The binder, a nanobody, covers a patch of helix, strand and loop on a helix-turn-helix transcriptional regulator from Megamonas. This surface mixes acidic side chains with nonpolar phenylalanine, alanine and valine.

Target sequence: MSRLQVFILAELNVAQAFKKVRGITVKELADRIPIKSPVDTVYRNIKILIDEGFVEKGIKVGKSDSYYITEAGIVALKKEKN

Starting binder: QVQLQESGGGLVQAGGSLRLSCAASGTISGAKFMGWYRQAPGKEREFVAAITKLGYTLYADSVKGRFTISRDNAKNTVYLQMNSLKPEDTAVYYCAVRLSGRVFDLSSGYWGQGTQVTVSS

In silico complex, binder last:
């Protein structure tokens, strides 16, 4: 996993975004992660995490998609932080 | 479509070992992980172990340190090595191909017919 991907998972975990109704938008993630990255770059990395089953789409917040971390993503995050 | 065939179940004494196999055939597009679930009589089906596309392994707390999941990509086969078996491990074990990383949400994916594991005291 890339460093940005680890920060995305870590922020979802800290925010307790564990289910659809607690999803976080890409803009909020970009604002909260410690690495400053363009929203588009954060979004591209979210797509990769979705393909691996670590992140899933949550409910919409207005017109924006939101995202949450899965149980598989939490396990992957813990292995990367060791 | 995915077809799953479990094997390796049986009767074993407590402290013993078994190795379950699950051969997958057919299309596995959209799969997030393969894993094992189990269901004891009168109980809900519960998560046991999973292996993701990148090889990350997940285990239920009740089996950590005793069970090991592995994959042979050449054979499209997933294995569950079960060591230090206990009577409470007695259940029908189901192989699953899951379309979601939500391991406790049983609403999606493909399931095998199950294989009985019985651990006598």
């Amino acid at each position: 996993m890339s460093r940005l991907q680890v920060f995305i998972l870590a922020e979802l975990n800290v925010a307790q975004a564990f289910k659809k109704v607690r999803g976080i938008t890409v803009k909020e993630l970009a604002d909260r992660i410690p690495i400053k990255s363009p929203v588009d770059t954060v979004y591209r990395n979210i797509k990769i995490l979705i393909d691996e089953g670590f992140v899933e789409k949550g409910i919409k917040v207005g017109k924006s998609d939101s995202y949450y971390i899965t149980e598989a993503g939490i396990v992957a995050l813990k292995k990367e932080k060791n | 479509q995915v077809q799953l065939q479990e094997s390796g179940g049986g009767l074993v004494q407590a402290g013993g070992s078994l190795r379950l196999s699950c051969a997958a055939s057919g299309t596995i597009s959209g799969a997030k992980f393969m894993g094992w679930y189990r269901q004891a009589p009168g109980k809900e089906r519960e998560f046991v172990a999973a292996i993701t596309k990148l090889g990350y392994t997940l285990y239920a707390d009740s089996v950590k340190g005793r069970f090991t999941i592995s994959r042979d990509n050449a054979k499209n086969t997933v294995y569950l090595q079960m060591n230090s078996l206990k009577p409470e491990d007695t259940a029908v074990y189901y192989c699953a191909v899951r379309l979601s990383g939500r391991v406790f949400d049983l609403s999606s994916g493909y399931w095998g017919q199950g294989t009985q594991v019985t651990v006598s005291s």

Numbering runs sequentially along each chain, not by an antibody scheme, and residues belong to the binder unless marked as the target's. All structures and outcomes here are computed, not measured.

## Variant 1

Tryptophan goes in place of Tyr56, which lies against target Phe54, Ala76 and Lys79 and hydrogen-bonds to target Glu80. Leucine goes in place of Ser100, which hydrogen-bonds to target Glu56. The pair leaves a far weaker predicted binder. No reliable pose emerges; losing both hydroxyls may be why.

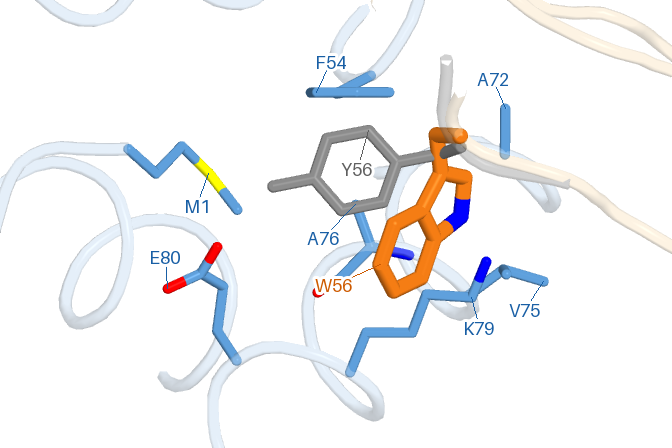
Tryptophan (orange) in place of Tyr56 (gray), overlaid on the earlier pose near target Phe54, Ala76, Lys79 and Glu80 (blue). These views use one predicted model apiece and draw its polar contacts as dashes; the text follows the consensus of the predictions, so the two can differ.

## Variant 2

Glutamine goes in place of Lys53, salt-bridged to target Asp51, and threonine in place of Phe104, which touches target Glu71. Predicted engagement falls sharply relative to the running best. Placement is uncertain, perhaps partly because neutral glutamine cannot form the salt bridge.

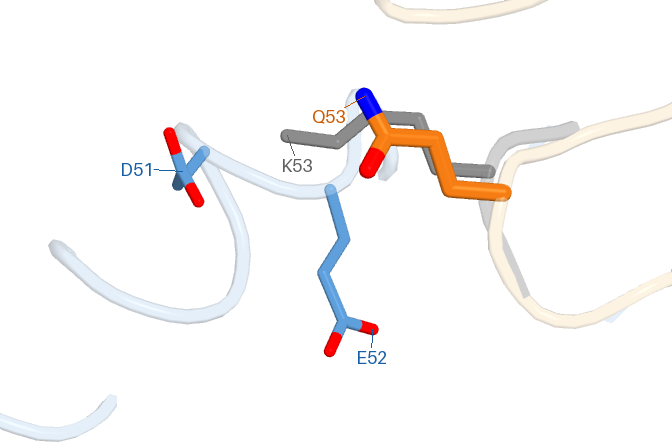
Glutamine in place of Lys53, with target Asp51 and Glu52.

## Variant 3

Lysine goes in place of Tyr56 and glutamine in place of Ser100, the hydrogen-bond partners of target Glu80 and Glu56. The predicted advantage goes heavily to the running best. The binder finds no dependable position, possibly for want of the aromatic ring.

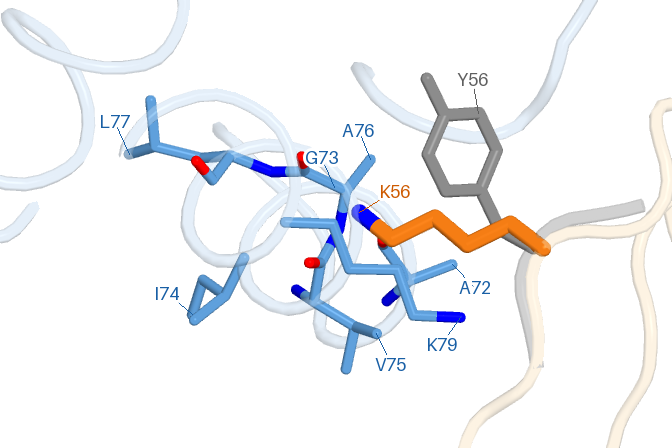
Lysine in place of Tyr56, overlaid on the earlier pose near target Val75, Ala76 and Lys79.

## Variant 4

Arginine goes in place of Leu54, which rests on target Glu52, and threonine in place of Ser100, the partner of target Glu56. For predicted binding, the pair is beneficial, and it becomes the running best. Arg54 adds a salt bridge and a backbone hydrogen bond to target Glu52, and Thr100 preserves serine's bond, though Val103 stops packing against target Glu71. Matching charge while keeping a hydroxyl plausibly helps.

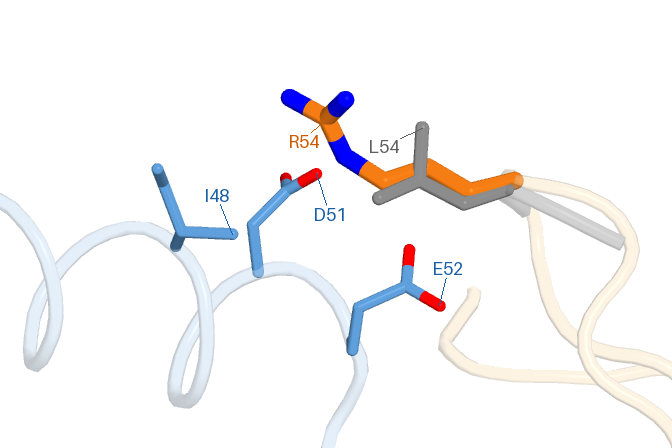
Arginine in place of Leu54, with the old binder overlaid on the new pose, near target Asp51 and Glu52.

## Variant 5

Serine goes in place of Gly30 and leucine in place of Phe33, two CDR1 residues without steady target contact. The binder is predicted to be tighter than the running best, and both substitutions are kept. Leu33 only grazes target Ala72, and Ser30 makes no lasting contact. Elsewhere, Arg54 reaches target Met1 and Phe54 and Lys53 bonds to the backbone of target Asp51, while Thr52 and Tyr56 lose contacts. The benefit may be indirect.

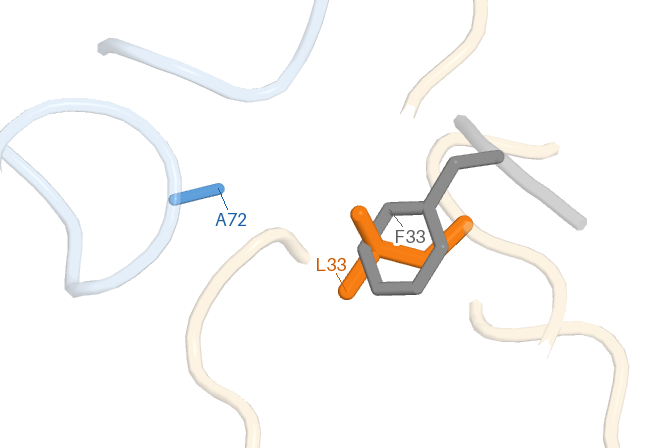
Leucine in place of Phe33, with target Ala72.

## Variant 6

Leucine goes in place of Arg54, now against target Met1, Glu52 and Phe54, and lysine in place of Tyr56, against target Phe54, Ala76, Lys79 and Glu80. Carrying both, the binder is expected to be far weaker than the running best. Leu54 touches only target Glu52, while Lys56 touches target Ala76 and salt-bridges to target Glu80. The bridge apparently cannot repay the lost packing.

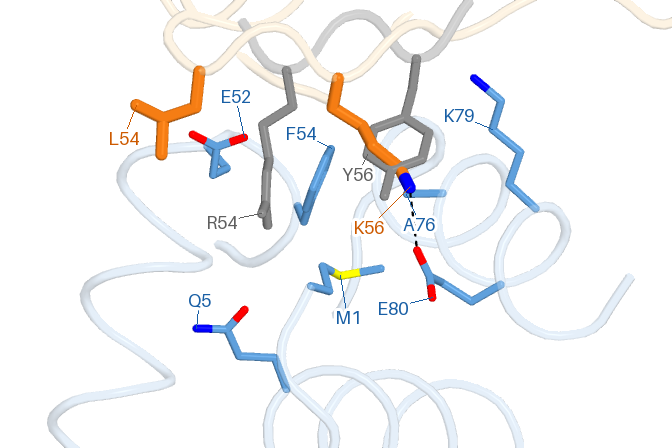
Leucine in place of Arg54 and lysine in place of Tyr56, with target Glu52, Phe54, Ala76 and Glu80.

## Variant 7

Glycine goes in place of Arg54 and asparagine in place of Tyr56, both of which cover target Phe54. This leaves a weaker predicted binder. Gly54 holds no contact and Asn56 merely brushes the target, again suggesting lost packing. The contacts do not explain why the drop is smaller than in variant 6.

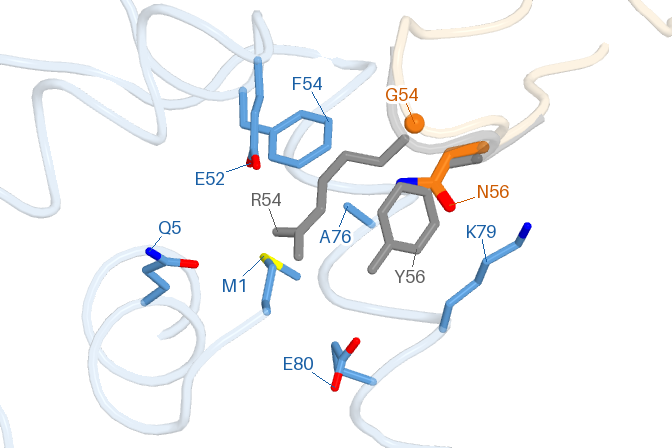
Glycine in place of Arg54 and asparagine in place of Tyr56, with target Glu52, Phe54, Ala76 and Lys79.

## Variant 8

Glutamate goes in place of Lys32, hydrogen-bonded to the backbone of target Ile50, and phenylalanine in place of Leu58, nestled against target Glu71, Ala72 and Val75. Modelled engagement is greatly reduced, with no trustworthy pose. Repulsion from the acidic surface or crowding by the ring could be responsible.

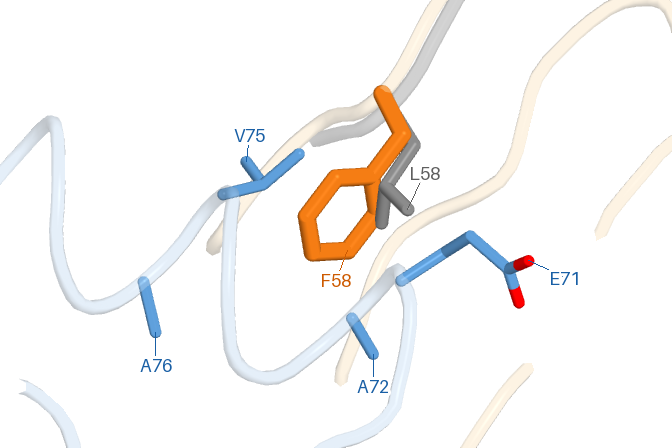
Phenylalanine in place of Leu58, overlaid on the earlier pose near target Glu71, Ala72 and Val75.

## Variant 9

Valine goes in place of Leu58, beside target Val75, and serine in place of Gly101, whose backbone hydrogen-bonds to target Glu56 and Ala72. The running best has a large predicted advantage. The pose is unresolved; valine may reach too little, or the close backbone approach may leave no room for serine.

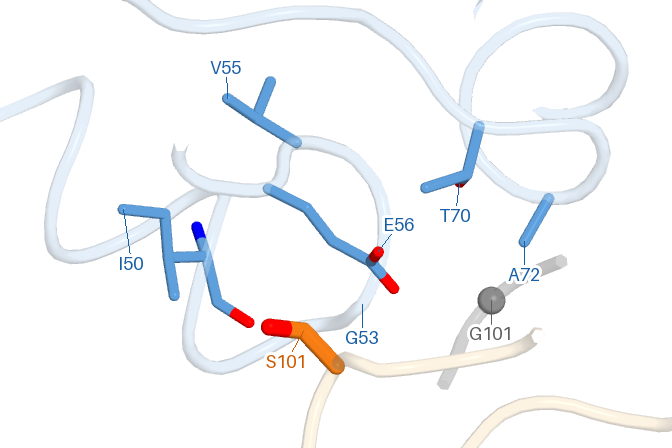
Serine in place of Gly101, overlaid on the earlier pose near target Glu56, Thr70 and Ala72.

## Variant 10

Proline goes in place of Gly101, bonded to target Glu56 and Ala72, and leucine in place of Phe104, against target Glu71. For computed binding, the pair is highly detrimental. No convincing complex forms. Proline lacks an amide hydrogen and restricts the backbone, which could disrupt glycine's bonds.

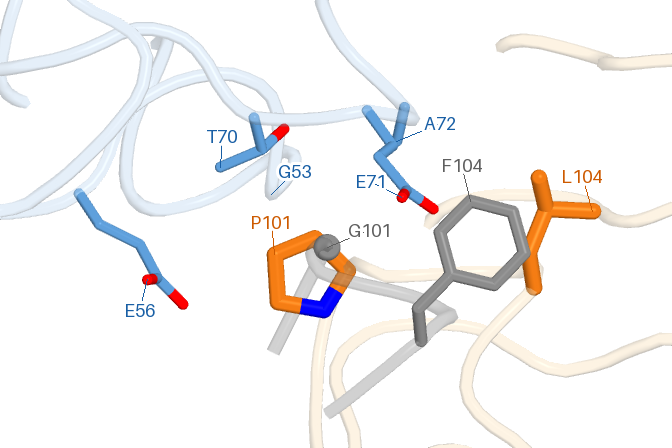
Proline in place of Gly101 and leucine in place of Phe104, with target Glu56, Glu71 and Ala72.

## Variant 11

Proline goes in place of Val103 and tyrosine in place of Phe104. Both old residues touch target Glu71, valine also through a backbone hydrogen bond. The binder is modelled as tighter, and becomes the running best. Pro103 rests on target Glu71 without that bond, and Tyr104 hardly reaches it. Contacts do not explain the gain, though proline may stiffen CDR3.

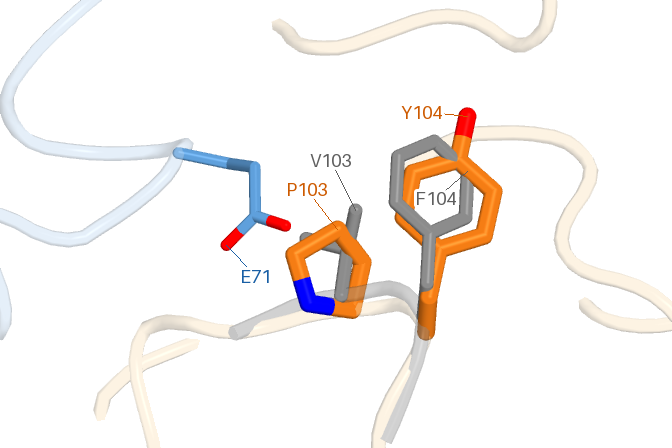
Proline in place of Val103 and tyrosine in place of Phe104, with target Glu71.

## Variant 12

Tryptophan goes in place of Tyr56, bonded to target Glu80, and asparagine in place of Tyr104, which skims target Glu71. With these, the binder is expected to be much weaker than the running best. Trp56 still covers target Phe54, Ala76 and Lys79 but loses the hydrogen bond, and Asn104 has no steady contact. Either loss may matter.

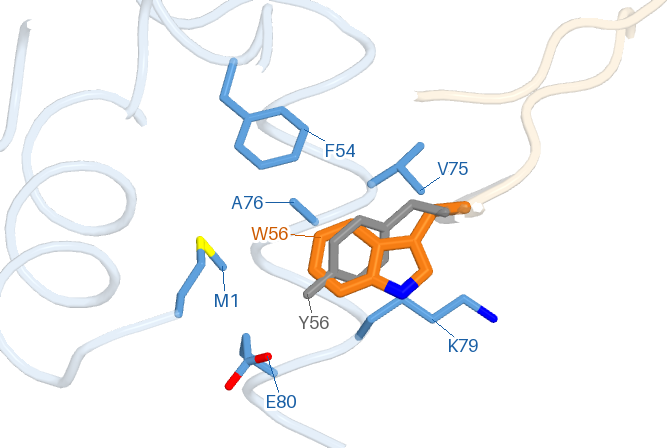
Tryptophan in place of Tyr56, with target Phe54, Ala76, Lys79 and Glu80.

## Variant 13

Asparagine goes in place of both Pro103 and Tyr104, the neighbours of target Glu71. This leaves a far weaker predicted binder. Its placement is unreliable, perhaps because the two rings help shape the loop.

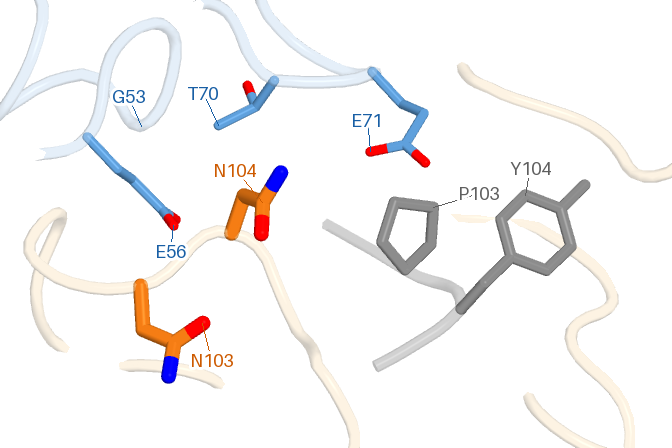
Asparagines in place of Pro103 and Tyr104, overlaid on the earlier pose near target Thr70 and Glu71.

## Variant 14

Glycine goes in place of Arg54, against target Met1, Glu52 and Phe54, and serine in place of Gly101, bonded to target Glu56 and Ala72. Predicted engagement drops steeply. No pose is credible, and lost packing may compound crowding in CDR3.

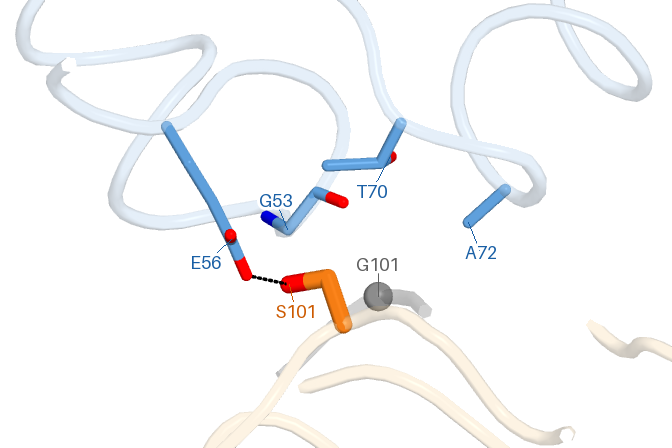
Serine in place of Gly101, with target Glu56, Thr70 and Ala72.

## Variant 15

Phenylalanine goes in place of Leu33, which grazes target Ala72, and valine in place of Thr57, which grazes target Val75. The prediction strongly favors the running best. Phe33 makes no steady contact, Val57 sits much as threonine does, and Arg54 loses target Phe54. Such small changes hardly explain the size of the drop.

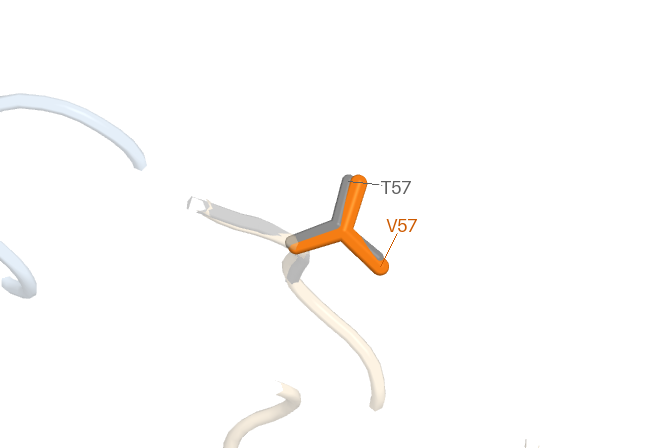
Valine in place of Thr57, with no target residue close enough to draw.

## Variant 16

Arginine goes in place of Lys32, bonded to the backbone of target Ile50 and Asp51, and serine in place of Arg102, which spans target Glu56, Tyr68 and Thr70. For modelled binding, the pair is very detrimental. Arg32 gains a salt bridge to target Asp51 and Ser102 bonds to target Glu71, but Thr100 and Gly101 lose their hydrogen bonds to target Glu56. The disruption in CDR3 probably outweighs the gains.

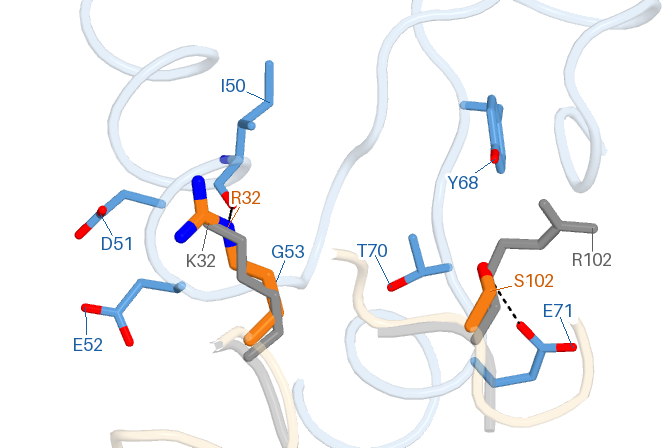
Arginine in place of Lys32 and serine in place of Arg102, with target Ile50, Asp51, Tyr68 and Glu71.

## Variant 17

Lysine goes in place of Arg54, against target Met1, Glu52 and Phe54, and tyrosine in place of Pro103, against target Glu71. The binder is predicted to be far looser than the running best. The pose shifts and neither new residue holds a contact. Arginine's shape, proline's rigidity or both may be needed.

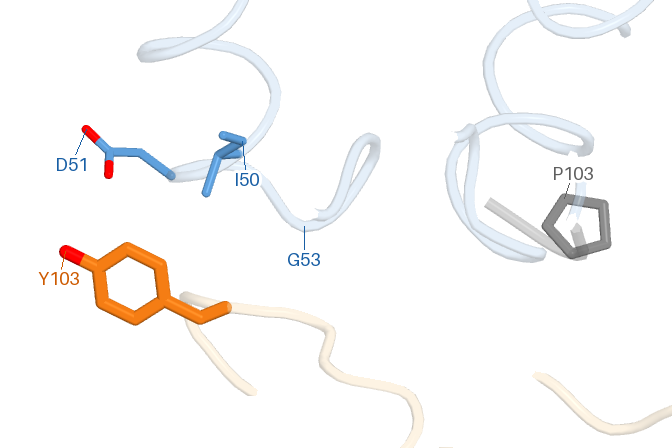
Tyrosine in place of Pro103, with the old binder overlaid on the new pose, near target Ile50, Asp51 and Gly53.

## Variant 18

Threonine goes in place of Ser29, which brushes target Asp51, and proline in place of Gly101, bonded to target Glu56 and Ala72. Carrying these, the binder is expected to be far weaker than the running best. No clear pose appears, and proline's backbone is again the likelier cause.

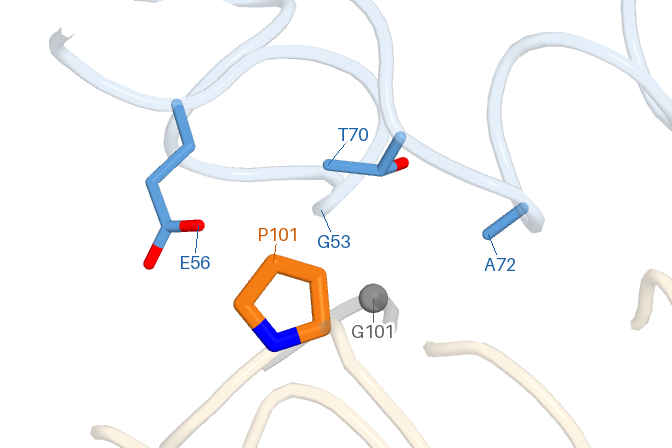
Proline in place of Gly101, with target Glu56, Thr70 and Ala72.

## What the predictions favor

Variant 11 is the best overall, with a confidently modelled interface and far better predicted binding than the start. It carries Ser30, Leu33, Arg54, Thr100, Pro103 and Tyr104.

Final binder: QVQLQESGGGLVQAGGSLRLSCAASGTISSAKLMGWYRQAPGKEREFVAAITKRGYTLYADSVKGRFTISRDNAKNTVYLQMNSLKPEDTAVYYCAVRLTGRPYDLSSGYWGQGTQVTVSS

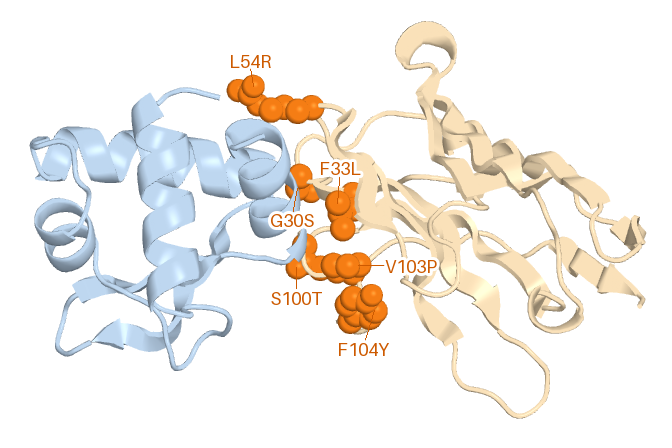
The final complex, with the target pale blue, the binder pale orange and side chains that differ from the start as orange spheres.

Because substitutions come in pairs, individual preferences are inferences. Near target Asp51 and Glu52, the predictions favor long, positive side chains: Lys32, Lys53 and Arg54, although the arginine ends up contributing packing rather than a salt bridge. Over target Phe54 and the helix spanning target Glu71 to Glu80, they favor Tyr56, with both ring and hydroxyl, and a medium-sized aliphatic Leu58.

Around target Glu56, they favor a small hydroxyl side chain at binder position 100, glycine at 101 and arginine at 102, followed by proline against target Glu71. Ser30, Leu33 and Tyr104 accompany gains despite little or no contact. The predictions argue against replacing Tyr56 or Gly101, shortening Arg54 or Arg102, and gaining a salt bridge at the expense of existing packing and hydrogen bonds.